# Editing a minibinder against a putative sterol carrier protein

The target is a putative sterol carrier protein from Desulfallaceae.

Target sequence: MSLQELMTGLQTKLDADPSKMAGITATYQFKMSGDGGGDYHVVITDGEARLNRGVADNPSITISMDAADFKDLVAGKIDAMSAFITRKLKIDGDISLAMRLHALLG

Starting binder sequence: SKLPSSREGIKKELVKELMEAARDTMTLNEEQEEAMEEAIKELVEEVVEEKPGASYEEALKLINEKGFAEIMEKALIRYNENQQRRKKERLQ

A model of the two together, with the target as the first chain:
């Protein structure tokens, strides 16, 4: 599964359940490194999510991860707590938005 | 064997490890770091009280089960409470 397919899948999950990000207006930047990596950002406007390729001008929060680890995280092979403890996850910007990270990743 | 076996030693080492992970994974200002440490201490205390005889590894496993969202939620609550207190003190 490519990173683009994975990000499209996350978009679909958010579209199906807007309550996950209710009351949130923010841009989540994803910077995925290594083979199969890339940059994507999700613009959330009062719970409605739009996936965009590339780097946003002024993201609210930036989440950085090796692409392979990110795919494992979304697939449920590792969890966000494990990724945090083992330093696979990097979060910069408005860290209060990280509270919703598990909702974004499933 | 260099891991702590006493209850207080286990708590201290868990807080140290989780704060190191927080500093390594996040960019925190001084106020956010204080709130994060308070949240981590609260969570570690809860886990060790829940399983008083737990080893370091057992306590860490219980913390993992609580999840990343739990730590972030506690930290946000503490941060907001601390900021309201500081703001009120400055205005009075």
């Amino acid at each position: 599964m490519s990173l683009q397919e994975l990000m499209t899948g996350l978009q679909t999950k958010l579209d199906a359940d807007p309550s996950k990000m209710a009351g949130i207006t923010a841009t989540y930047q994803f910077k995925m490194s290594g083979d199969g990596g890339g940059d994507y950002h999700v613009v959330i406007t009062d719970g409605e999510a739009r996936l965009n390729r590339g780097v946003a001008d002024n993201p609210s929060i930036t989440i950085s991860m090796d692409a392979a680890d990110f795919k494992d995280l979304v697939a449920g092979k590792i969890d966000a707590m494990s990724a945090f403890i083992t330093r696979k996850l990097k979060i910069d910007g408005d860290i209060s938005l990280a509270m919703r990270l598990h909702a974004l990743l499933g | 064997s260099k891991l702590p076996s006493s209850r207080e030693g286990i708590k201290k080492e868990l807080v140290k490890e989780l704060m190191e992970a927080a500093r390594d994974t996040m960019t925190l200002n001084e106020e956010q770091e204080e709130a994060m440490e308070e949240a981590i201490k609260e969570l570690v205390e809860e886990v060790v009280e829940e399983k008083p005889g737990a080893s370091y590894e057992e306590a860490l496993k219980l913390i993992n089960e609580k999840g990343f969202a739990e730590i972030m939620e506690k930290a946000l609550i503490r941060y907001n409470e601390n900021q309201q207190r500081r703001k009120k003190e400055r205005l009075q």

All structures and outcomes described here are computed predictions, and none has been checked by experiment.

## The surface around target Phe84 and Ile85

The first variant makes the edit Leu18Asn in the starting binder, our initial reference, and predicted affinity decreases sharply. Leu18, in binder helix 1, rests against target Ile85. The variant cannot be placed on the target with confidence, so its contacts are unknown. A polar amide is probably a poor partner for the hydrocarbon side chain of isoleucine.

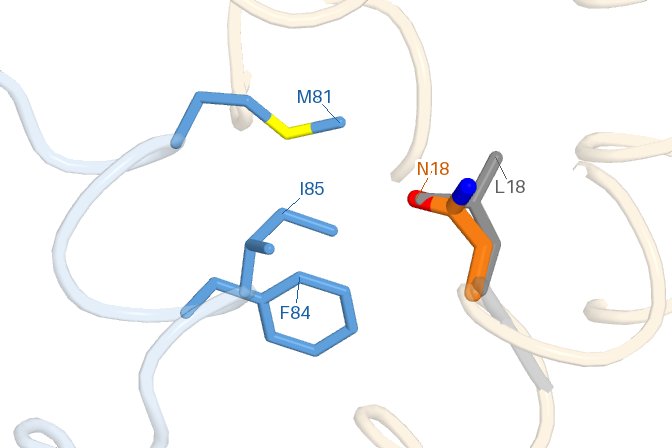
Leu18Asn is shown with the old side chain in gray, the new one in orange, and target Met81, Phe84 and Ile85 in blue. Here and below, any dashes link polar atoms that lie close in one sampled model; the description keeps to bonds found in a majority of the models.

Leu18Ile with Thr25Arg is expected to reduce affinity greatly. In the reference, Thr25 of helix 1 nestles among target Phe84, Arg87 and Leu89, and its backbone hydrogen-bonds to that of target Ile91. No reliable pose emerges for the variant. Arginine might crowd this site and repel target Arg87, but the altered branching at binder position 18 could also matter.

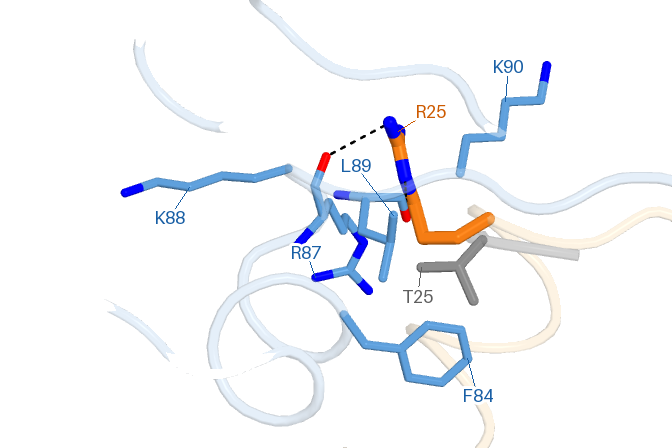
Thr25Arg is shown with target Phe84, Arg87, Lys88, Leu89 and Lys90.

Phe68Lys, in binder helix 4, is predicted to destabilize the complex severely. The original ring lies against target Ala80, Met81, Phe84 and Ile91, all nonpolar. The variant's binding mode is uncertain, but lysine would presumably give up this broad packing and bring a charge where little can compensate for it.

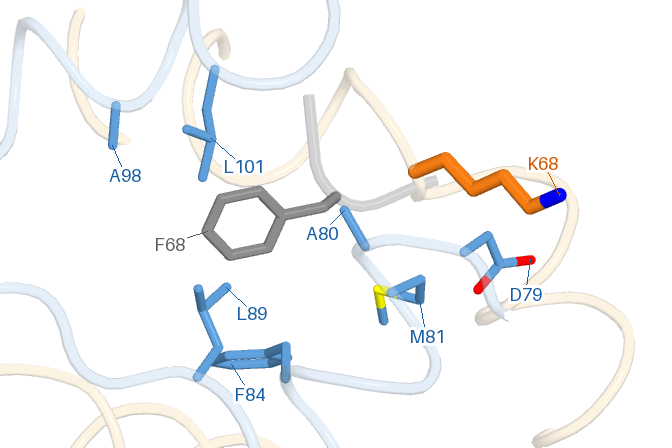
Phe68Lys, laid onto the earlier design's pose, appears among target residues including Ala80, Met81 and Phe84.

With Met26Gln, predicted affinity again decreases steeply. Met26 reaches from the loop after binder helix 1 to target Phe84 and Ile91. Glutamine is similar in length, so its polarity is a plausible cause, although there is no trustworthy structure of the variant complex to inspect.

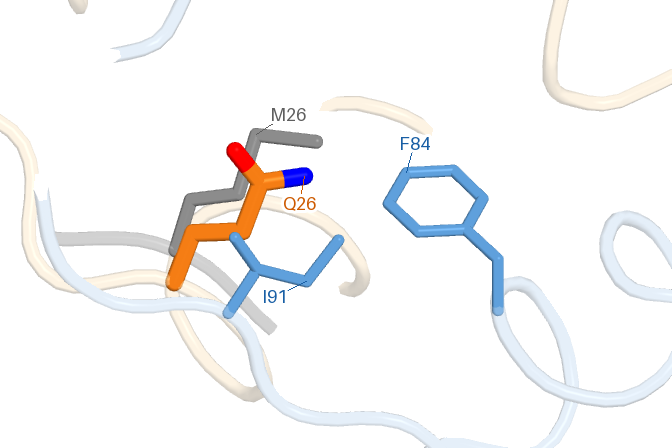
Met26Gln is shown beside target Phe84 and Ile91.

Combining Thr25Trp with Leu60Glu is expected to reduce affinity by a wide margin. Binder Thr25 is closely surrounded, whereas Leu60, in helix 3, only grazes target Ile85. The variant finds no convincing placement. Tryptophan may be too bulky, or glutamate may disturb a nonpolar environment, and the two effects cannot be separated.

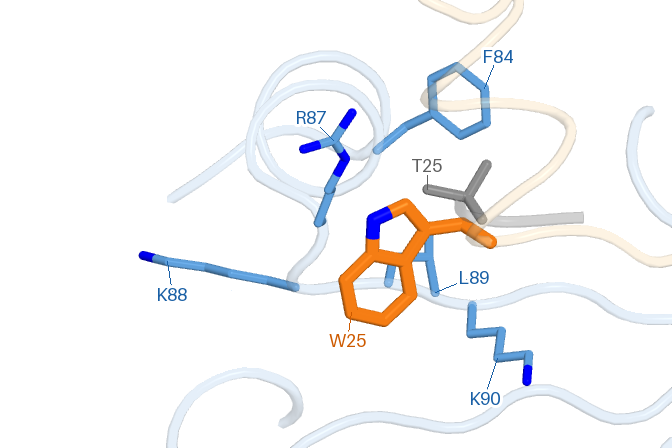
Thr25Trp is drawn with target Phe84, Arg87, Lys88, Leu89 and Lys90.

Glu17Leu with Leu18Ala is predicted to destabilize the complex strongly. Binder Glu17 only brushes target Ile85 and Arg87. In the variant, Leu17 and binder Ala21 settle against Ile85, while Ala18 hardly reaches it or target Phe84. The new packing apparently cannot replace a leucine at position 18, though either edit could contribute to the loss. The starting design remains the reference.

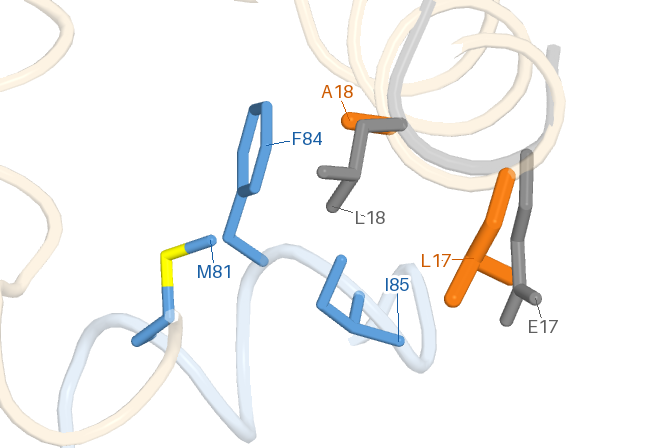
Leu18Ala and Glu17Leu are shown with target Met81, Phe84 and Ile85.

## Contacts near target Met81 and Ile95

Asn64Lys, in binder helix 3, is expected to enhance affinity, and this variant becomes the reference. Asparagine touches target Met81, while lysine reaches both Met81 and Ile85. A longer, more flexible side chain may suit this spot because its methylene groups can lie along a nonpolar surface while its polar tip stays in water.

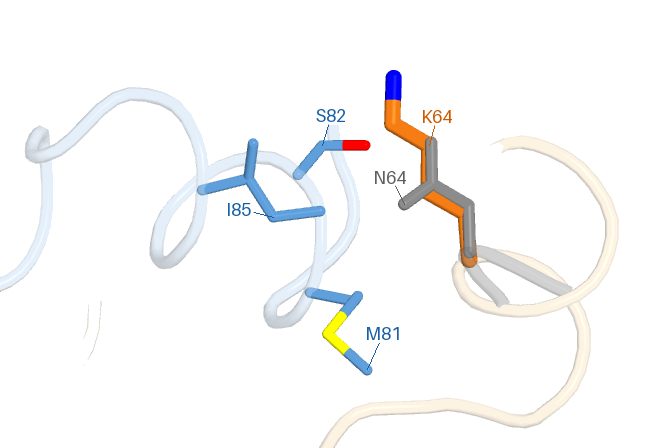
Asn64Lys appears alongside target Met81, Ser82 and Ile85.

When Met26Ile and Phe68Lys are made together, predicted affinity decreases drastically. In the new reference, Met26 touches target Phe84, Ile91 and Ile95, and Phe68 keeps its nonpolar partners. The variant's position on the target is unresolved. Phe68Lys was very damaging alone, so this result says little about isoleucine at position 26.

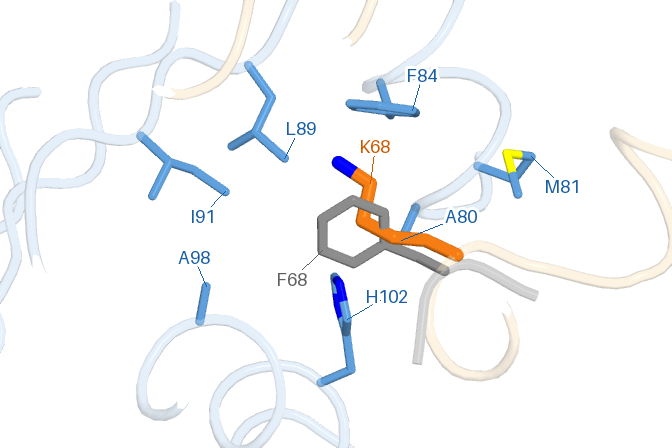
Phe68Lys is shown among target residues including Ala80, Met81, Phe84 and Ile91.

Gln32Glu, in binder helix 2, leaves predicted affinity about the same and is not adopted here. Glutamine leans on target Ile95, whereas glutamate only skims it, and binder Leu28 loses its contact with Ile95 too. These particular contacts seem to contribute little.

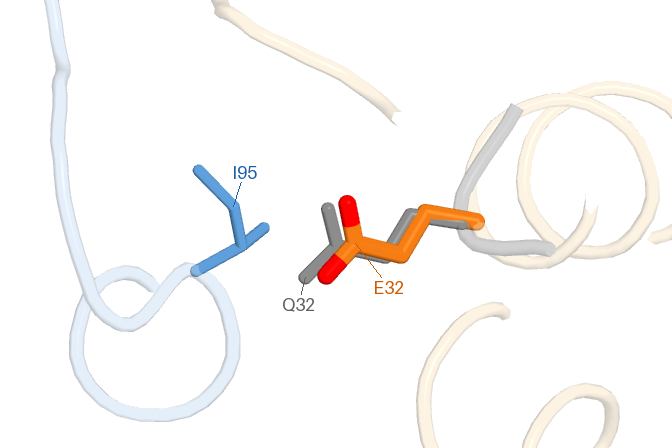
Gln32Glu is drawn next to target Ile95.

Lys64Gln is expected to make little difference to affinity, so Lys64 stays. Glutamine retains the contact with target Met81 but not with Ile85. This suggests that neither the Ile85 contact nor the positive charge accounts for the earlier gain. Length fits better, since lysine and glutamine both extend farther than asparagine.

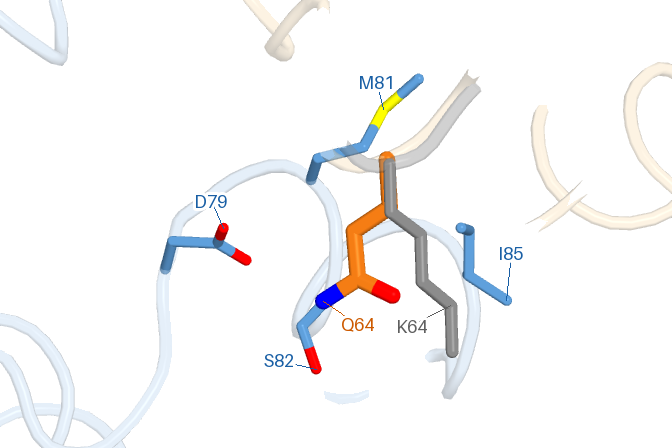
Lys64Gln is shown with target Asp79, Met81, Ser82 and Ile85.

## Target Arg87 and binder helices 1 and 4

Glu20Lys with Glu73Asp is predicted to destabilize the complex. Binder Glu20 makes only marginal contact with target Arg87, and lysine puts a like charge close to it. In helix 4, Asp73 sits against target Met99, which Glu73 scarcely reached. Repulsion is a reasonable explanation, but holding a carboxylate against methionine may also carry a cost.

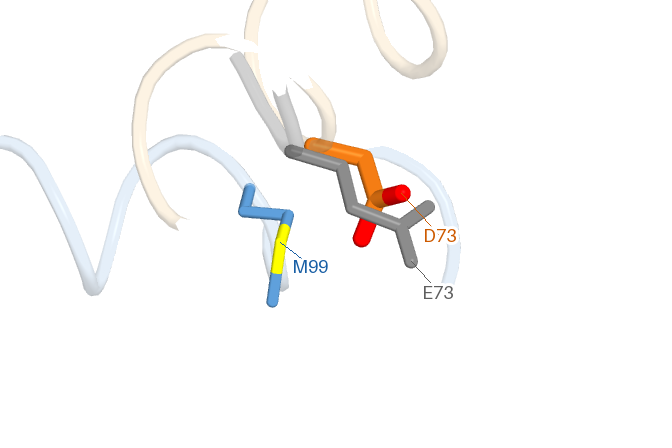
Glu73Asp appears beside target Met99.

For Asp24Glu with Phe68Met, predicted affinity decreases. Binder Glu24 preserves the aspartate's salt bridge to target Arg87 and its backbone hydrogen bond with target Lys90. Met68 still meets target Ala80, Met81 and Phe84 but misses Ile91. Meanwhile, binder Thr25 trades its packing against Arg87 for a hydrogen bond to the Phe84 backbone. Methionine may fill the site less completely than the ring, although neither edit is tested alone.

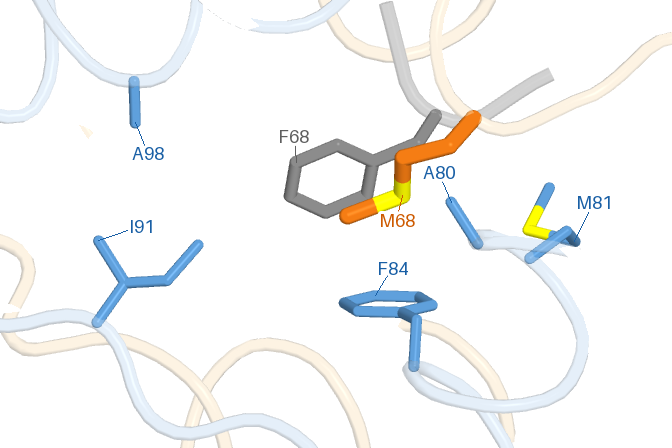
Phe68Met is shown with target Ala80, Met81, Phe84, Ile91 and Ala98.

Pairing Asp24Glu with Phe68Ile is expected to reduce affinity greatly. Binder Glu24 again keeps its interactions, but Ile68 reaches only target Met81 and Phe84. Binder Met26 loses target Ile91, and binder Thr25 shifts its packing from target Arg87 to Ile91. New salt bridges from binder Glu17 and Glu20 to Arg87 do not rescue the variant. Because the previous variant also carries Asp24Glu, the comparison points to isoleucine as a poorer fit than methionine, perhaps because it is shorter and branches near the backbone.

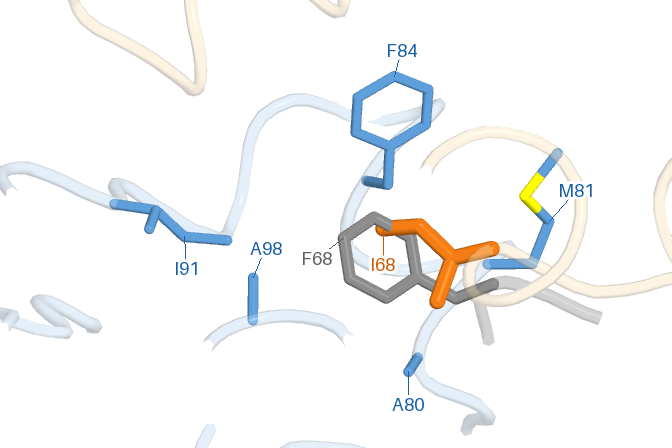
Phe68Ile is drawn with target Ala80, Met81, Phe84, Ile91 and Ala98.

Ala21Arg with Ala22Gly is predicted to destabilize the complex severely. Both alanines of binder helix 1 sit against target Phe84, and the variant yields no dependable pose. Arginine may prevent such a close approach, while glycine removes a methyl group and tends to weaken helices. The reference still carries only Asn64Lys.

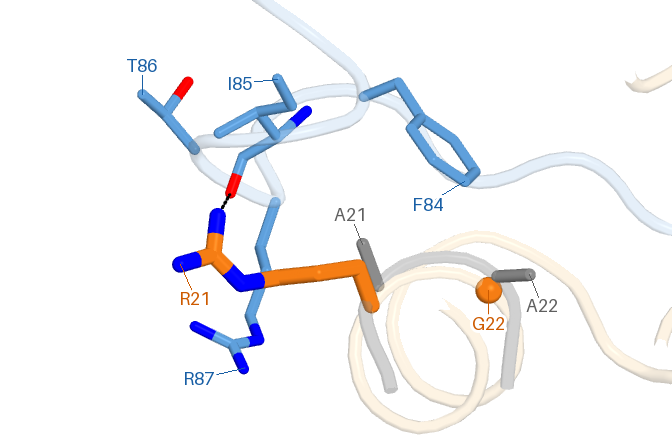
Ala21Arg and Ala22Gly appear with target Phe84, Ile85, Thr86 and Arg87.

## The nonpolar patch from target Met81 to Ala98

With Gln32Glu and Ile71Leu, predicted affinity increases, and both edits enter the reference. Binder Glu32 again loosens the contact with target Ile95. In helix 4, Leu71 keeps the isoleucine's contact with target Met81 and also reaches Phe84. Since Gln32Glu alone was neutral in the same background, Ile71Leu is the likely source of the gain. Leucine branches farther from the backbone, which may bring its methyl groups closer to the ring.

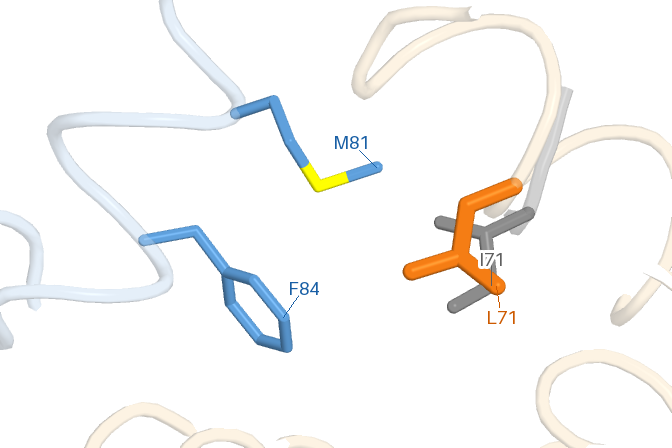
Ile71Leu is shown beside target Met81 and Phe84.

Met26Tyr is expected to reduce affinity and is not kept. Tyrosine retains contact with target Ile91 and Ile95 and gains Ala98, but loses Phe84. Binder Thr25 moves its packing from target Arg87 to Ile91, binder Phe68 loses Ile91, and the backbone hydrogen bond between binder Thr27 and Ile91 disappears. The larger, stiffer side chain seems to disturb the loop's pairing with the target strand.

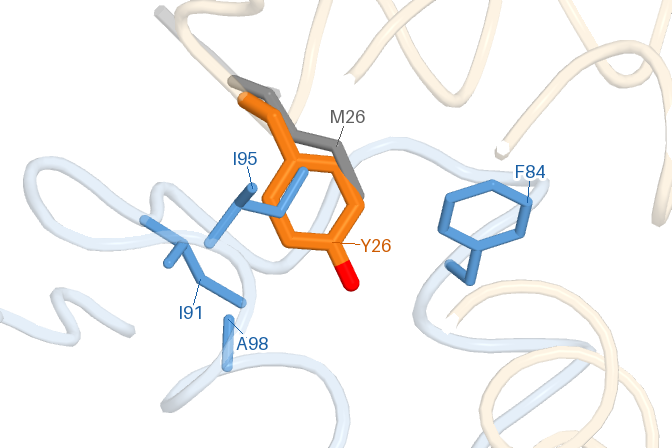
Met26Tyr is drawn with target Phe84, Ile91, Ile95 and Ala98.

## The interface as a whole

The best design carries Gln32Glu, Asn64Lys and Ile71Leu. Its predicted affinity is higher than that of the starting binder, and its interface is modelled with confidence.

Final binder sequence: SKLPSSREGIKKELVKELMEAARDTMTLNEEEEEAMEEAIKELVEEVVEEKPGASYEEALKLIKEKGFAELMEKALIRYNENQQRRKKERLQ

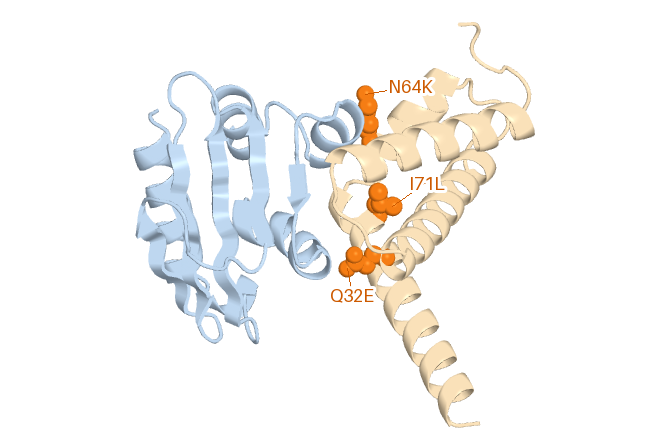
The final complex is shown with the target in pale blue, the binder in pale orange and the side chains that differ from the start as orange spheres.

The predictions favor closely fitted nonpolar side chains over target Met81, Phe84, Ile85 and Ile91. On the binder, that means leucine at 18, flexible methionine at 26, phenylalanine at 68 and leucine in preference to isoleucine at 71. Small residues appear to suit positions 21, 22 and 25, although that evidence comes from paired edits. At 64, lysine and glutamine serve about equally, as do glutamine and glutamate at 32.

Around this core, the favored design keeps the backbones of binder Thr25 and Thr27 paired with target Ile91, and binder Asp24 in a salt bridge with target Arg87. Binder Met72 and Leu76 cover the region around target Met99, but no variant tests their importance.

The predictions argue against polar or charged replacements in the core and, less certainly, against bulky residues where helix 1 approaches the target or positive charges near target Arg87. Extra salt bridges at the rim are not expected to make up for lost packing at the center.